An antibody Fv against dynein light chain

The target is dynein light chain: MCDRKAVIKNANMSEEMQQDWVECASQALEKYSIEKENAAHIKKEFDNKYKPTWHCIVGRNFGSSVTHETKHFNYFYLGQVAILLFKSG

The starting Fv: VH: QVQLQQSGAELVKPGASVKLSCTPSGFTLTDLFMQWVKQRPEQGLEWIGRILAEFNTIKYDPKFQGKATITADTSSNTAYLQLSSLTSEDTAVYYCASRPIFYDENDLDYYWGQGTTVTVSS VL: DIEMTQSPSSLGVSVGEKVTMSCKSSQNLFDSIFGKNALAWYQQKPGQSPKLLIYWASNRASGVPDRFTGTGSGTDFTLTISSVKAEDLAVYYCQQNYSSTWTFGAGTKLELK

The predicted pose of the binder on its target:
Amino acid sequence: MCDRKAVIKNANMSEEMQQDWVECASQALEKYSIEKENAAHIKKEFDNKYKPTWHCIVGRNFGSSVTHETKHFNYFYLGQVAILLFKSG
Amino acid sequence: QVQLQQSGAELVKPGASVKLSCTPSGFTLTDLFMQWVKQRPEQGLEWIGRILAEFNTIKYDPKFQGKATITADTSSNTAYLQLSSLTSEDTAVYYCASRPIFYDENDLDYYWGQGTTVTVSS
Amino acid sequence: DIEMTQSPSSLGVSVGEKVTMSCKSSQNLFDSIFGKNALAWYQQKPGQSPKLLIYWASNRASGVPDRFTGTGSGTDFTLTISSVKAEDLAVYYCQQNYSSTWTFGAGTKLELK
């Protein structure tokens, strides 16, 4: 992956929550090699800090259709890896 | 497979600042985690901090807050460690170490640069 | 703050001997998401950069000989070299990666008699 930058495709979150998201994602990516474990870490941290129920998907080639609470959605790319985080419940 | 080329030795005076560099080959900086580690003569390893250049997220050991500044320049594919207000306690070898963000869990390695010696003397 | 305590500080051995060294953390390093302990071992030979030996407490890094074995869990960890070679003269550091920071132990220096 030679041309990488963080691209926020659609963020509907407060600035404070986005900062937490970026740090949480950085911690997950530093620690875990597998997309499933990265998603589990991010979901767990957001459930703890911002109340259940959060959902996180990390992967390269997926389609999604989700319903989320207003102001509780973030979707962006890290190169070819997409990270989708939202609250529904 | 990641090779890290660090900048050359520095001889500096107390109170000055120095900026050390670490340039990977074989990888783009935004695909790597980059760690900085200090080792004073005949002493153990001290973690300074890390950067994930893709997000520009930086974490420091509290002991290095205000002393160290970690940055990255993606256009030159280079990470930097700046040390300010140098004292004799800053005389050390400074290492960068990195790994790819995405790696096979059966092939994990951390790649270390050769180290940059900083000597602070009057 | 996670403290890492290594013992002994130095260890004298002959070539061919089995050696063990200890690393204790002030907190449980078990990561419930990954199901493994977030503990690494590094080797630093004289005049050289550190080299990763073991990650997740027991996984050998790429190219590490099988005479190096990491064991332990929770707060107590051991690095074992089954048959020491002269090239194993080094300082060995344990390192926690449980939190978002790194903490190294003070090191165990392996000396040949």

The site runs along the helix bearing Ser26, Leu29, Glu30 and Lys31, through the Tyr32–Ser33 loop and onto the next helix, with strand residues Phe76, Leu78 and Val81 forming a hydrophobic patch alongside. Antibody residues carry H: or L: and are numbered sequentially along each chain; unprefixed residues are the target's. All structures and binding outcomes here are computed, not measured.

1. H:F55L/H:I101L/L:Y98E. H:Phe55 lies between the helix and Phe76/Leu78, H:Ile101 rests on Leu29, and the L:Tyr98 backbone hydrogen-bonds to Lys31. The mutations are expected to leave the complex about unchanged, so the template stays. L:Glu98 gains a Lys31 salt bridge while both leucines pack less, perhaps an even trade.

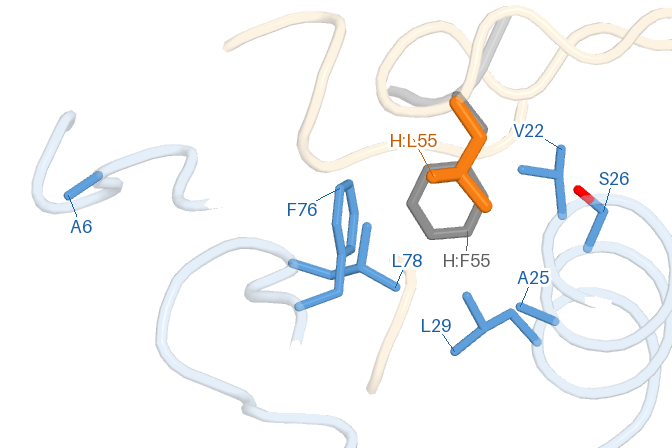
H:F55L near Phe76 and Leu78, with the old side chain gray, the new one orange and target residues blue. In every panel, a dashed line is a polar contact in that particular model; a bond that most other predictions lack is treated as absent in the text.

2. H:F33Y/L:S32A/L:N97K/L:S100R. H:Phe33 covers Leu29 and Glu30, L:Ser100 meets Gln27, and L:Ser32 and L:Asn97 graze Lys44 and Glu30/Lys31, respectively. This mutant looks like a step backward in the prediction. It has no reliable docked model, so the cause cannot be located.

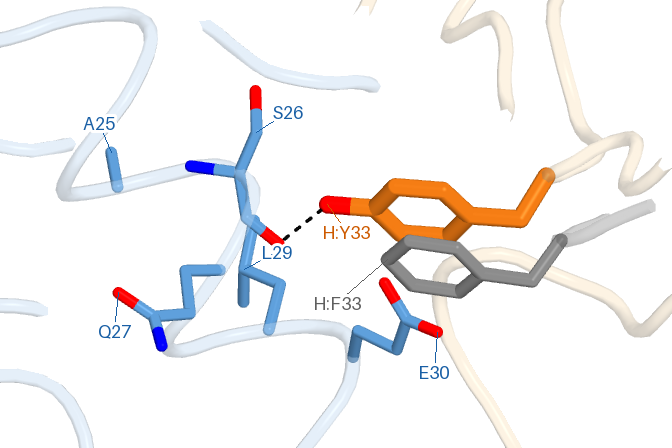
H:F33Y beside Leu29 and Glu30.

3. H:E54L/H:F102I/L:N97T. H:Glu54 lies against Ala6 and Leu78, H:Phe102 against Leu29, Leu78 and Val81, and L:Asn97 brushes Glu30 and Lys31. Swap these in and the Fv ends up a weaker predicted binder. Its placement is too uncertain to blame any one mutation.

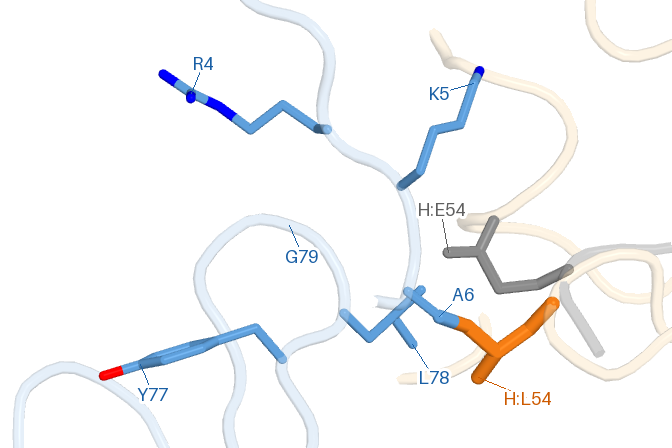
H:E54L near Ala6 and Leu78.

4. H:I101L. Here only the isoleucine on Leu29 changes. Against the template, predicted binding is about the same, and the mutation is not kept. Leucine packs against Leu78 instead, and H:Gln35 loses its Glu30 hydrogen bond; one hydrophobic contact seems to replace another.

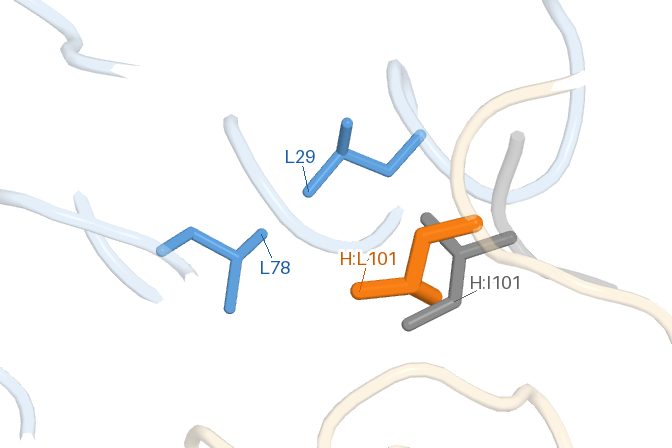
H:I101L with Leu29 and Leu78.

5. H:D31Y/H:Y103I/L:Y98K. H:Asp31 has no steady contact, H:Tyr103 leans on Ser33, and L:Tyr98 bonds to Lys31. The modelled interaction is preserved, and the template stands. H:Tyr31 reaches Leu78 and Gly79 without net benefit, and H:Ile103 still meets Ser33. L:Lys98 keeps the Lys31 bond, unsurprising for a backbone contact.

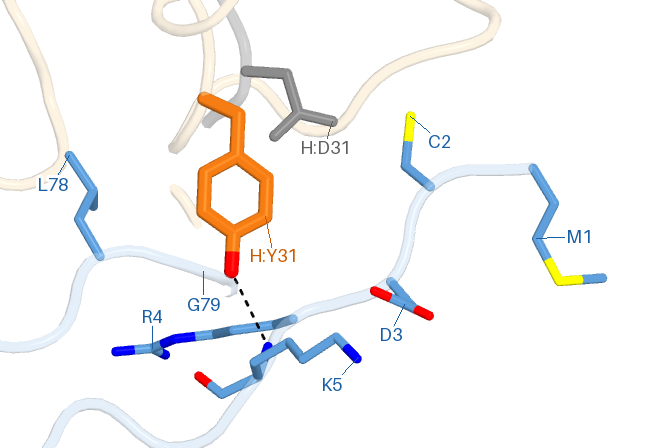
H:D31Y near Leu78 and Gly79.

6. H:F55Y/L:D31G/L:I33T/L:F34D. H:Phe55 sits on the hydrophobic patch. L:Asp31 pairs with Lys31 and hydrogen-bonds to Tyr32, while L:Ile33 and L:Phe34 cover Tyr32 and Glu37. The set is expected to weaken the complex. No convincing pose emerges; stripping CDR-L1 of its salt bridge and packing, while putting a carboxylate near Glu37, is a plausible cause.

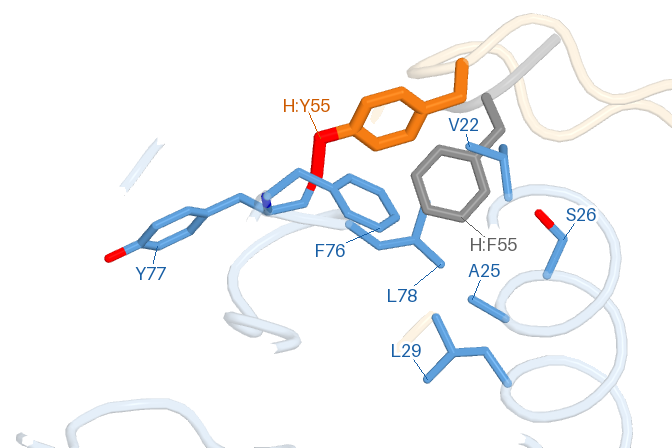
H:F55Y among Ala25, Ser26, Phe76 and Leu78.

7. H:F55L/H:Y103T. The rings being replaced sit on the helix and Phe76/Leu78, and on Ser33, respectively. This mutant looks like a large predicted improvement and becomes the template. H:Leu55 retains Phe76 and Leu78. H:Thr103 hydrogen-bonds to Ser33, including backbone to backbone, and H:Asn106 now engages Ser33 and Ile34. A small polar residue probably lets CDR-H3 settle against this loop, as the isoleucine of mutant 5 did not, though neither mutation is tested alone.

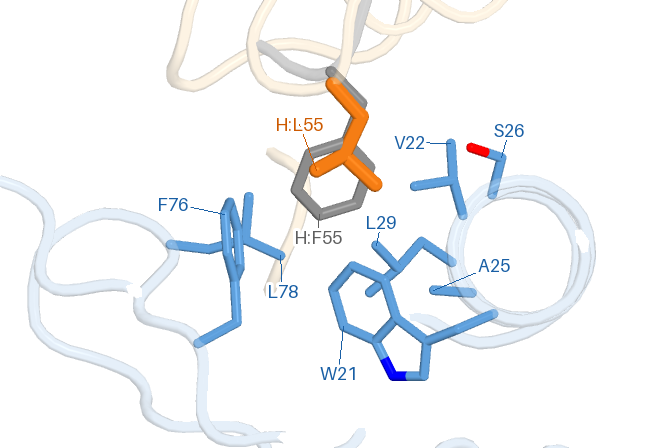
H:F55L between Ala25, Ser26, Phe76 and Leu78.

8. H:T28S/H:D107Y/H:L108I/L:N97G. H:Thr28 has no steady partner and H:Asp107 skims Ser33, but H:Leu108 packs against Lys31 and Tyr32, and L:Asn97 now hydrogen-bonds to Glu30. Compared with the template, the mutant is predicted to bind more weakly. H:Ile108 hardly reaches Lys31, and both L:Gly97 and L:Trp102 lack the earlier Glu30 bonds, losses that may outweigh a restored H:Arg50–Glu30 salt bridge.

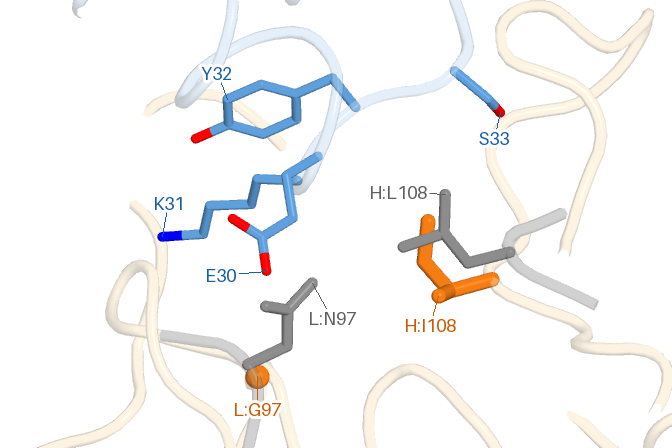
H:L108I/L:N97G around Glu30, Lys31 and Tyr32.

9. H:I101L. The isoleucine still rests on Leu29, now with H:Leu55 and H:Thr103 in place. The modelled interaction is strengthened, and this becomes the template. Leucine only brushes Leu29, Tyr32 and Ser33, and L:Asn97 switches to the Glu30 backbone. These contacts hardly explain the gain, but comparison with mutant 4 shows that the background matters.

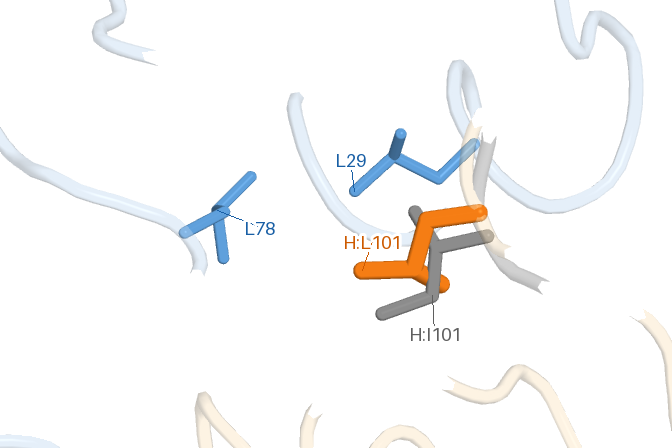
H:I101L near Leu29 and Leu78.

10. H:F102L/H:N106D/L:W102R. H:Phe102 spans Leu29, Glu35, Val58 and Val81, H:Asn106 holds the Ser33 backbone and Ile34, and L:Trp102 grazes Glu30. The mutations are expected to weaken the complex. L:Arg102 makes a Glu30 salt bridge, but H:Leu102 keeps only Val81 and H:Asp106 loses its grip. The loosened CDR-H3 probably costs more than the ion pair returns.

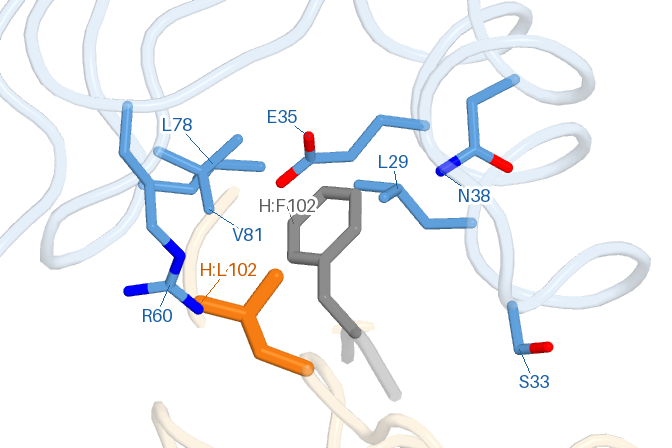
H:F102L near Leu29, Glu35 and Val81.

11. H:L101I/L:S32A/L:F34L. H:Leu101 lightly touches Leu29, Tyr32 and Ser33, L:Ser32 hydrogen-bonds to Lys44, and L:Phe34 covers Tyr32 and Glu37. The prediction looks like a long step backward. H:Ile101 returns to Leu29, L:Leu34 keeps both partners, and L:Ala32 lets go of Lys44. Undoing the previous gain and removing that hydroxyl may both contribute.

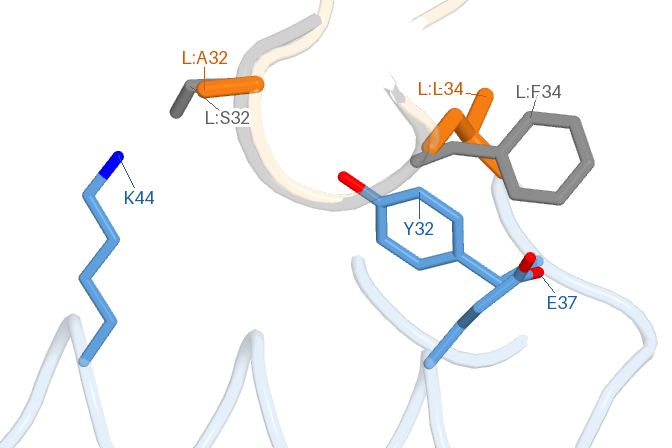
L:F34L/L:S32A with Tyr32, Glu37 and Lys44.

12. H:F102I. The ring on Leu29, Glu35, Val58 and Val81 is the only change. Swap it out and the Fv is a far weaker predicted binder. Isoleucine keeps Glu35 and Val81 and meets Arg60, but loses Leu29 and Val58. This template apparently depends on the ring's hydrophobic reach.

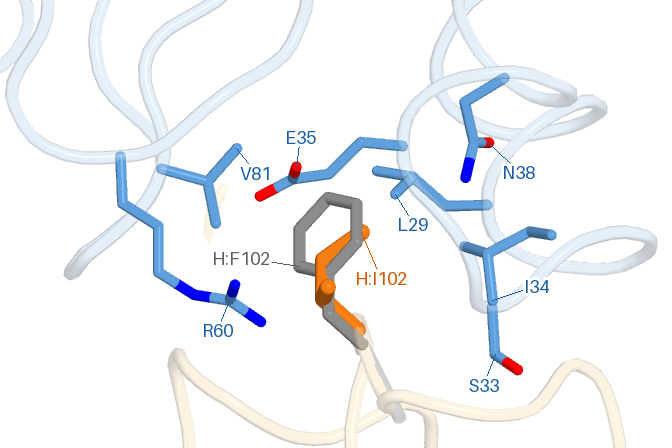
H:F102I near Leu29, Glu35, Arg60 and Val81.

13. H:F33Y/L:N97D. H:Phe33 sits over Leu29 and Glu30, and L:Asn97 bonds to the Glu30 backbone. Against the template, computed binding is much weaker. There is no trustworthy pose to inspect, but the added hydroxyl could crowd the helix, and aspartate could repel Glu30.

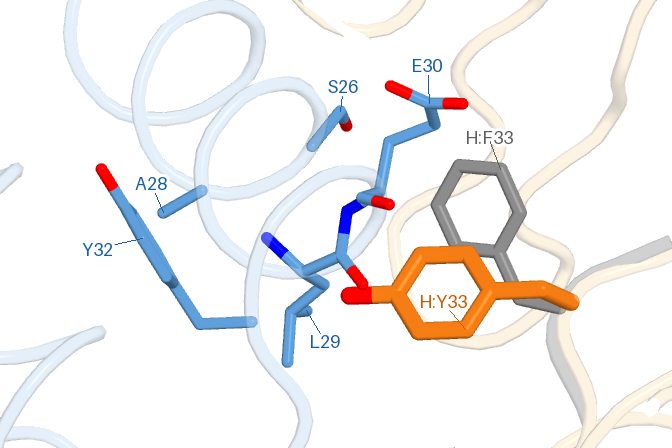
H:F33Y near Leu29 and Glu30, with the mutant laid onto the template's pose.

14. H:F33Y/H:F102R/H:D107L/L:I33L. Both phenylalanines contact Leu29, H:Asp107 skims Ser33, and L:Ile33 packs from Tyr32 across to Lys44. The predicted interaction is greatly weakened. The model fails to settle, as with every H:Tyr33 mutant so far, though arginine beside Val58 and Val81 is also suspect.

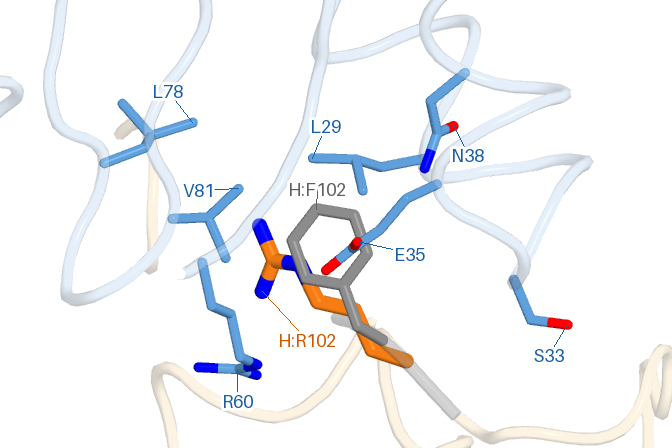
H:F102R near Leu29, Glu35, Arg60 and Val81.

15. H:E54L/H:N56G/L:F34A/L:W102R. H:Glu54 lies on Leu78, H:Asn56 grazes Cys2 and Arg4, L:Phe34 covers Tyr32 and Glu37, and L:Trp102 brushes Glu30. The set is expected to strengthen the complex and becomes the template. H:Leu54 spreads over Phe76, Leu78 and Val81, a better chemical match than a carboxylate. L:Arg102 binds Glu30 through both charge and backbone, L:Ala34 retains Tyr32, and H:Gly56 changes little. The new packing and ion pair probably share the credit.

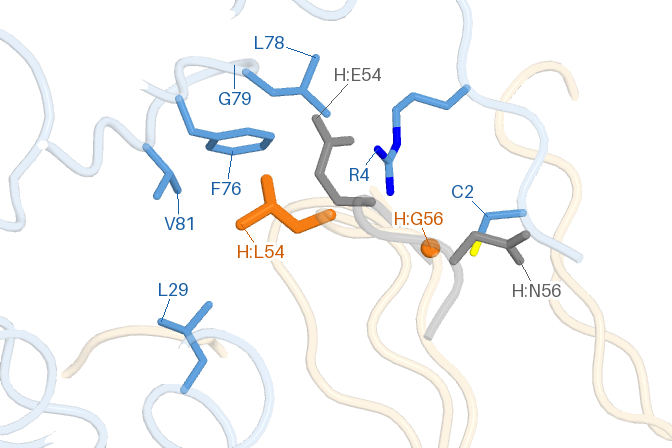
H:E54L/H:N56G with Arg4, Phe76, Leu78 and Val81.

16. H:F33H/H:F102D/H:N106S/L:Y98M. The phenylalanines still flank Leu29, H:Asn106 bonds to Ser33 and Glu37, and L:Tyr98 to Lys31. This looks like a major predicted setback. The pose shifts: H:Asp102 pairs with Arg60, H:His33 keeps only Glu30, and H:Ser106 nearly disengages, although L:Met98 holds the backbone bond. H:Leu54 also leaves Phe76 and Val81, so lost hydrophobic burial is the likely cost.

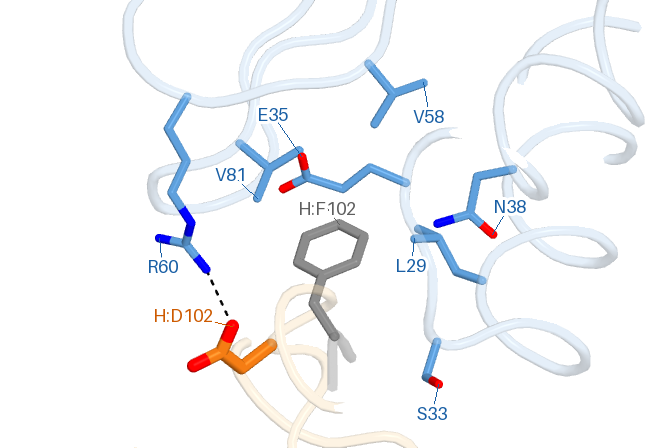
H:F102D near Leu29, Val58, Arg60 and Val81.

17. H:L52I/H:F102I/L:N97T. H:Leu52 packs against Ser26 and Leu29, H:Phe102 spans Leu29 to Val81, and L:Asn97 grazes Lys31. With these swapped in, the Fv is a stronger predicted binder, and all three are kept. H:Ile52 adds Glu30 and H:Leu101 closes onto Leu29, though H:Ile102 keeps only Glu35, H:Asn106 loses contacts and L:Thr97 stays marginal. Unlike in mutant 12, H:Leu54 now covers Val81, which may make the ring dispensable.

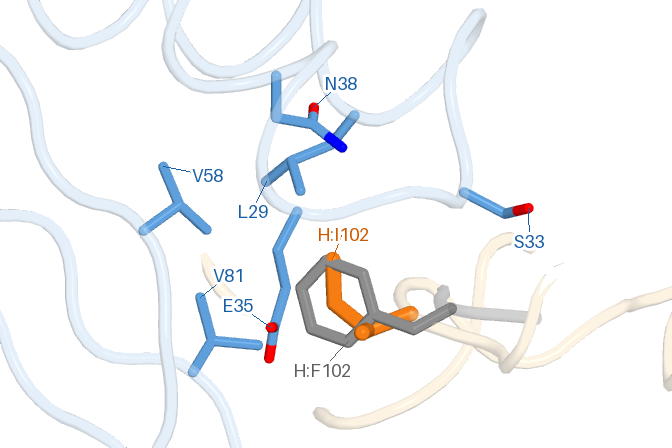
H:F102I near Leu29, Glu35, Val58 and Val81.

Mutant 17 is the best design overall, with a confidently modelled interface and predicted binding far better than the starting Fv's. It carries H:L52I/H:E54L/H:F55L/H:N56G/H:I101L/H:F102I/H:Y103T/L:F34A/L:N97T/L:W102R, including all three mutations that fared poorly together in mutant 3.

Its sequence is: VH: QVQLQQSGAELVKPGASVKLSCTPSGFTLTDLFMQWVKQRPEQGLEWIGRIIALLGTIKYDPKFQGKATITADTSSNTAYLQLSSLTSEDTAVYYCASRPLITDENDLDYYWGQGTTVTVSS VL: DIEMTQSPSSLGVSVGEKVTMSCKSSQNLFDSIAGKNALAWYQQKPGQSPKLLIYWASNRASGVPDRFTGTGSGTDFTLTISSVKAEDLAVYYCQQTYSSTRTFGAGTKLELK

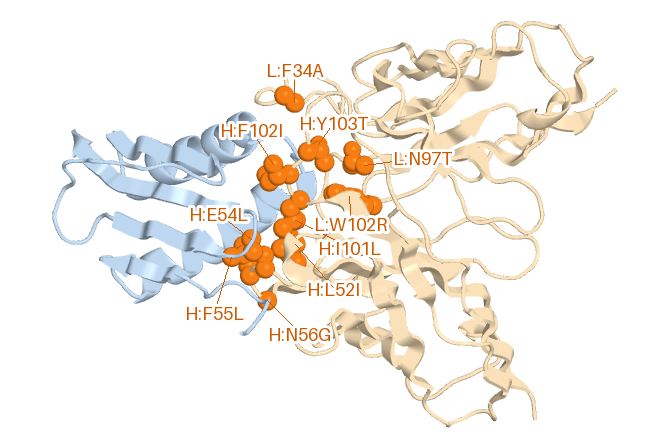
The final complex, target pale blue and Fv pale orange, with side chains that differ from the start as orange spheres.

The predictions favor aliphatic side chains on the hydrophobic face: H:Leu54 and H:Leu55 across Phe76 and its neighbors, and H:Ile52 and H:Leu101 on Leu29. They favor a small hydrogen-bonding residue, H:Thr103, against Ser33, and arginines around Glu30, here H:Arg50, H:Arg99 and L:Arg102. In CDR-L1, the best models retain L:Asp31 for Lys31 and Tyr32, and L:Ile33 for packing on the second helix, while position 34 can be small.

They argue against replacing H:Phe33 with tyrosine or histidine, putting a charge at H:102, or stripping the polar contacts of CDR-L1, although these changes appear only in combinations. H:Phe102 seems best kept until other residues cover Leu29 and Val81, and a new salt bridge does not appear to repay lost hydrophobic packing.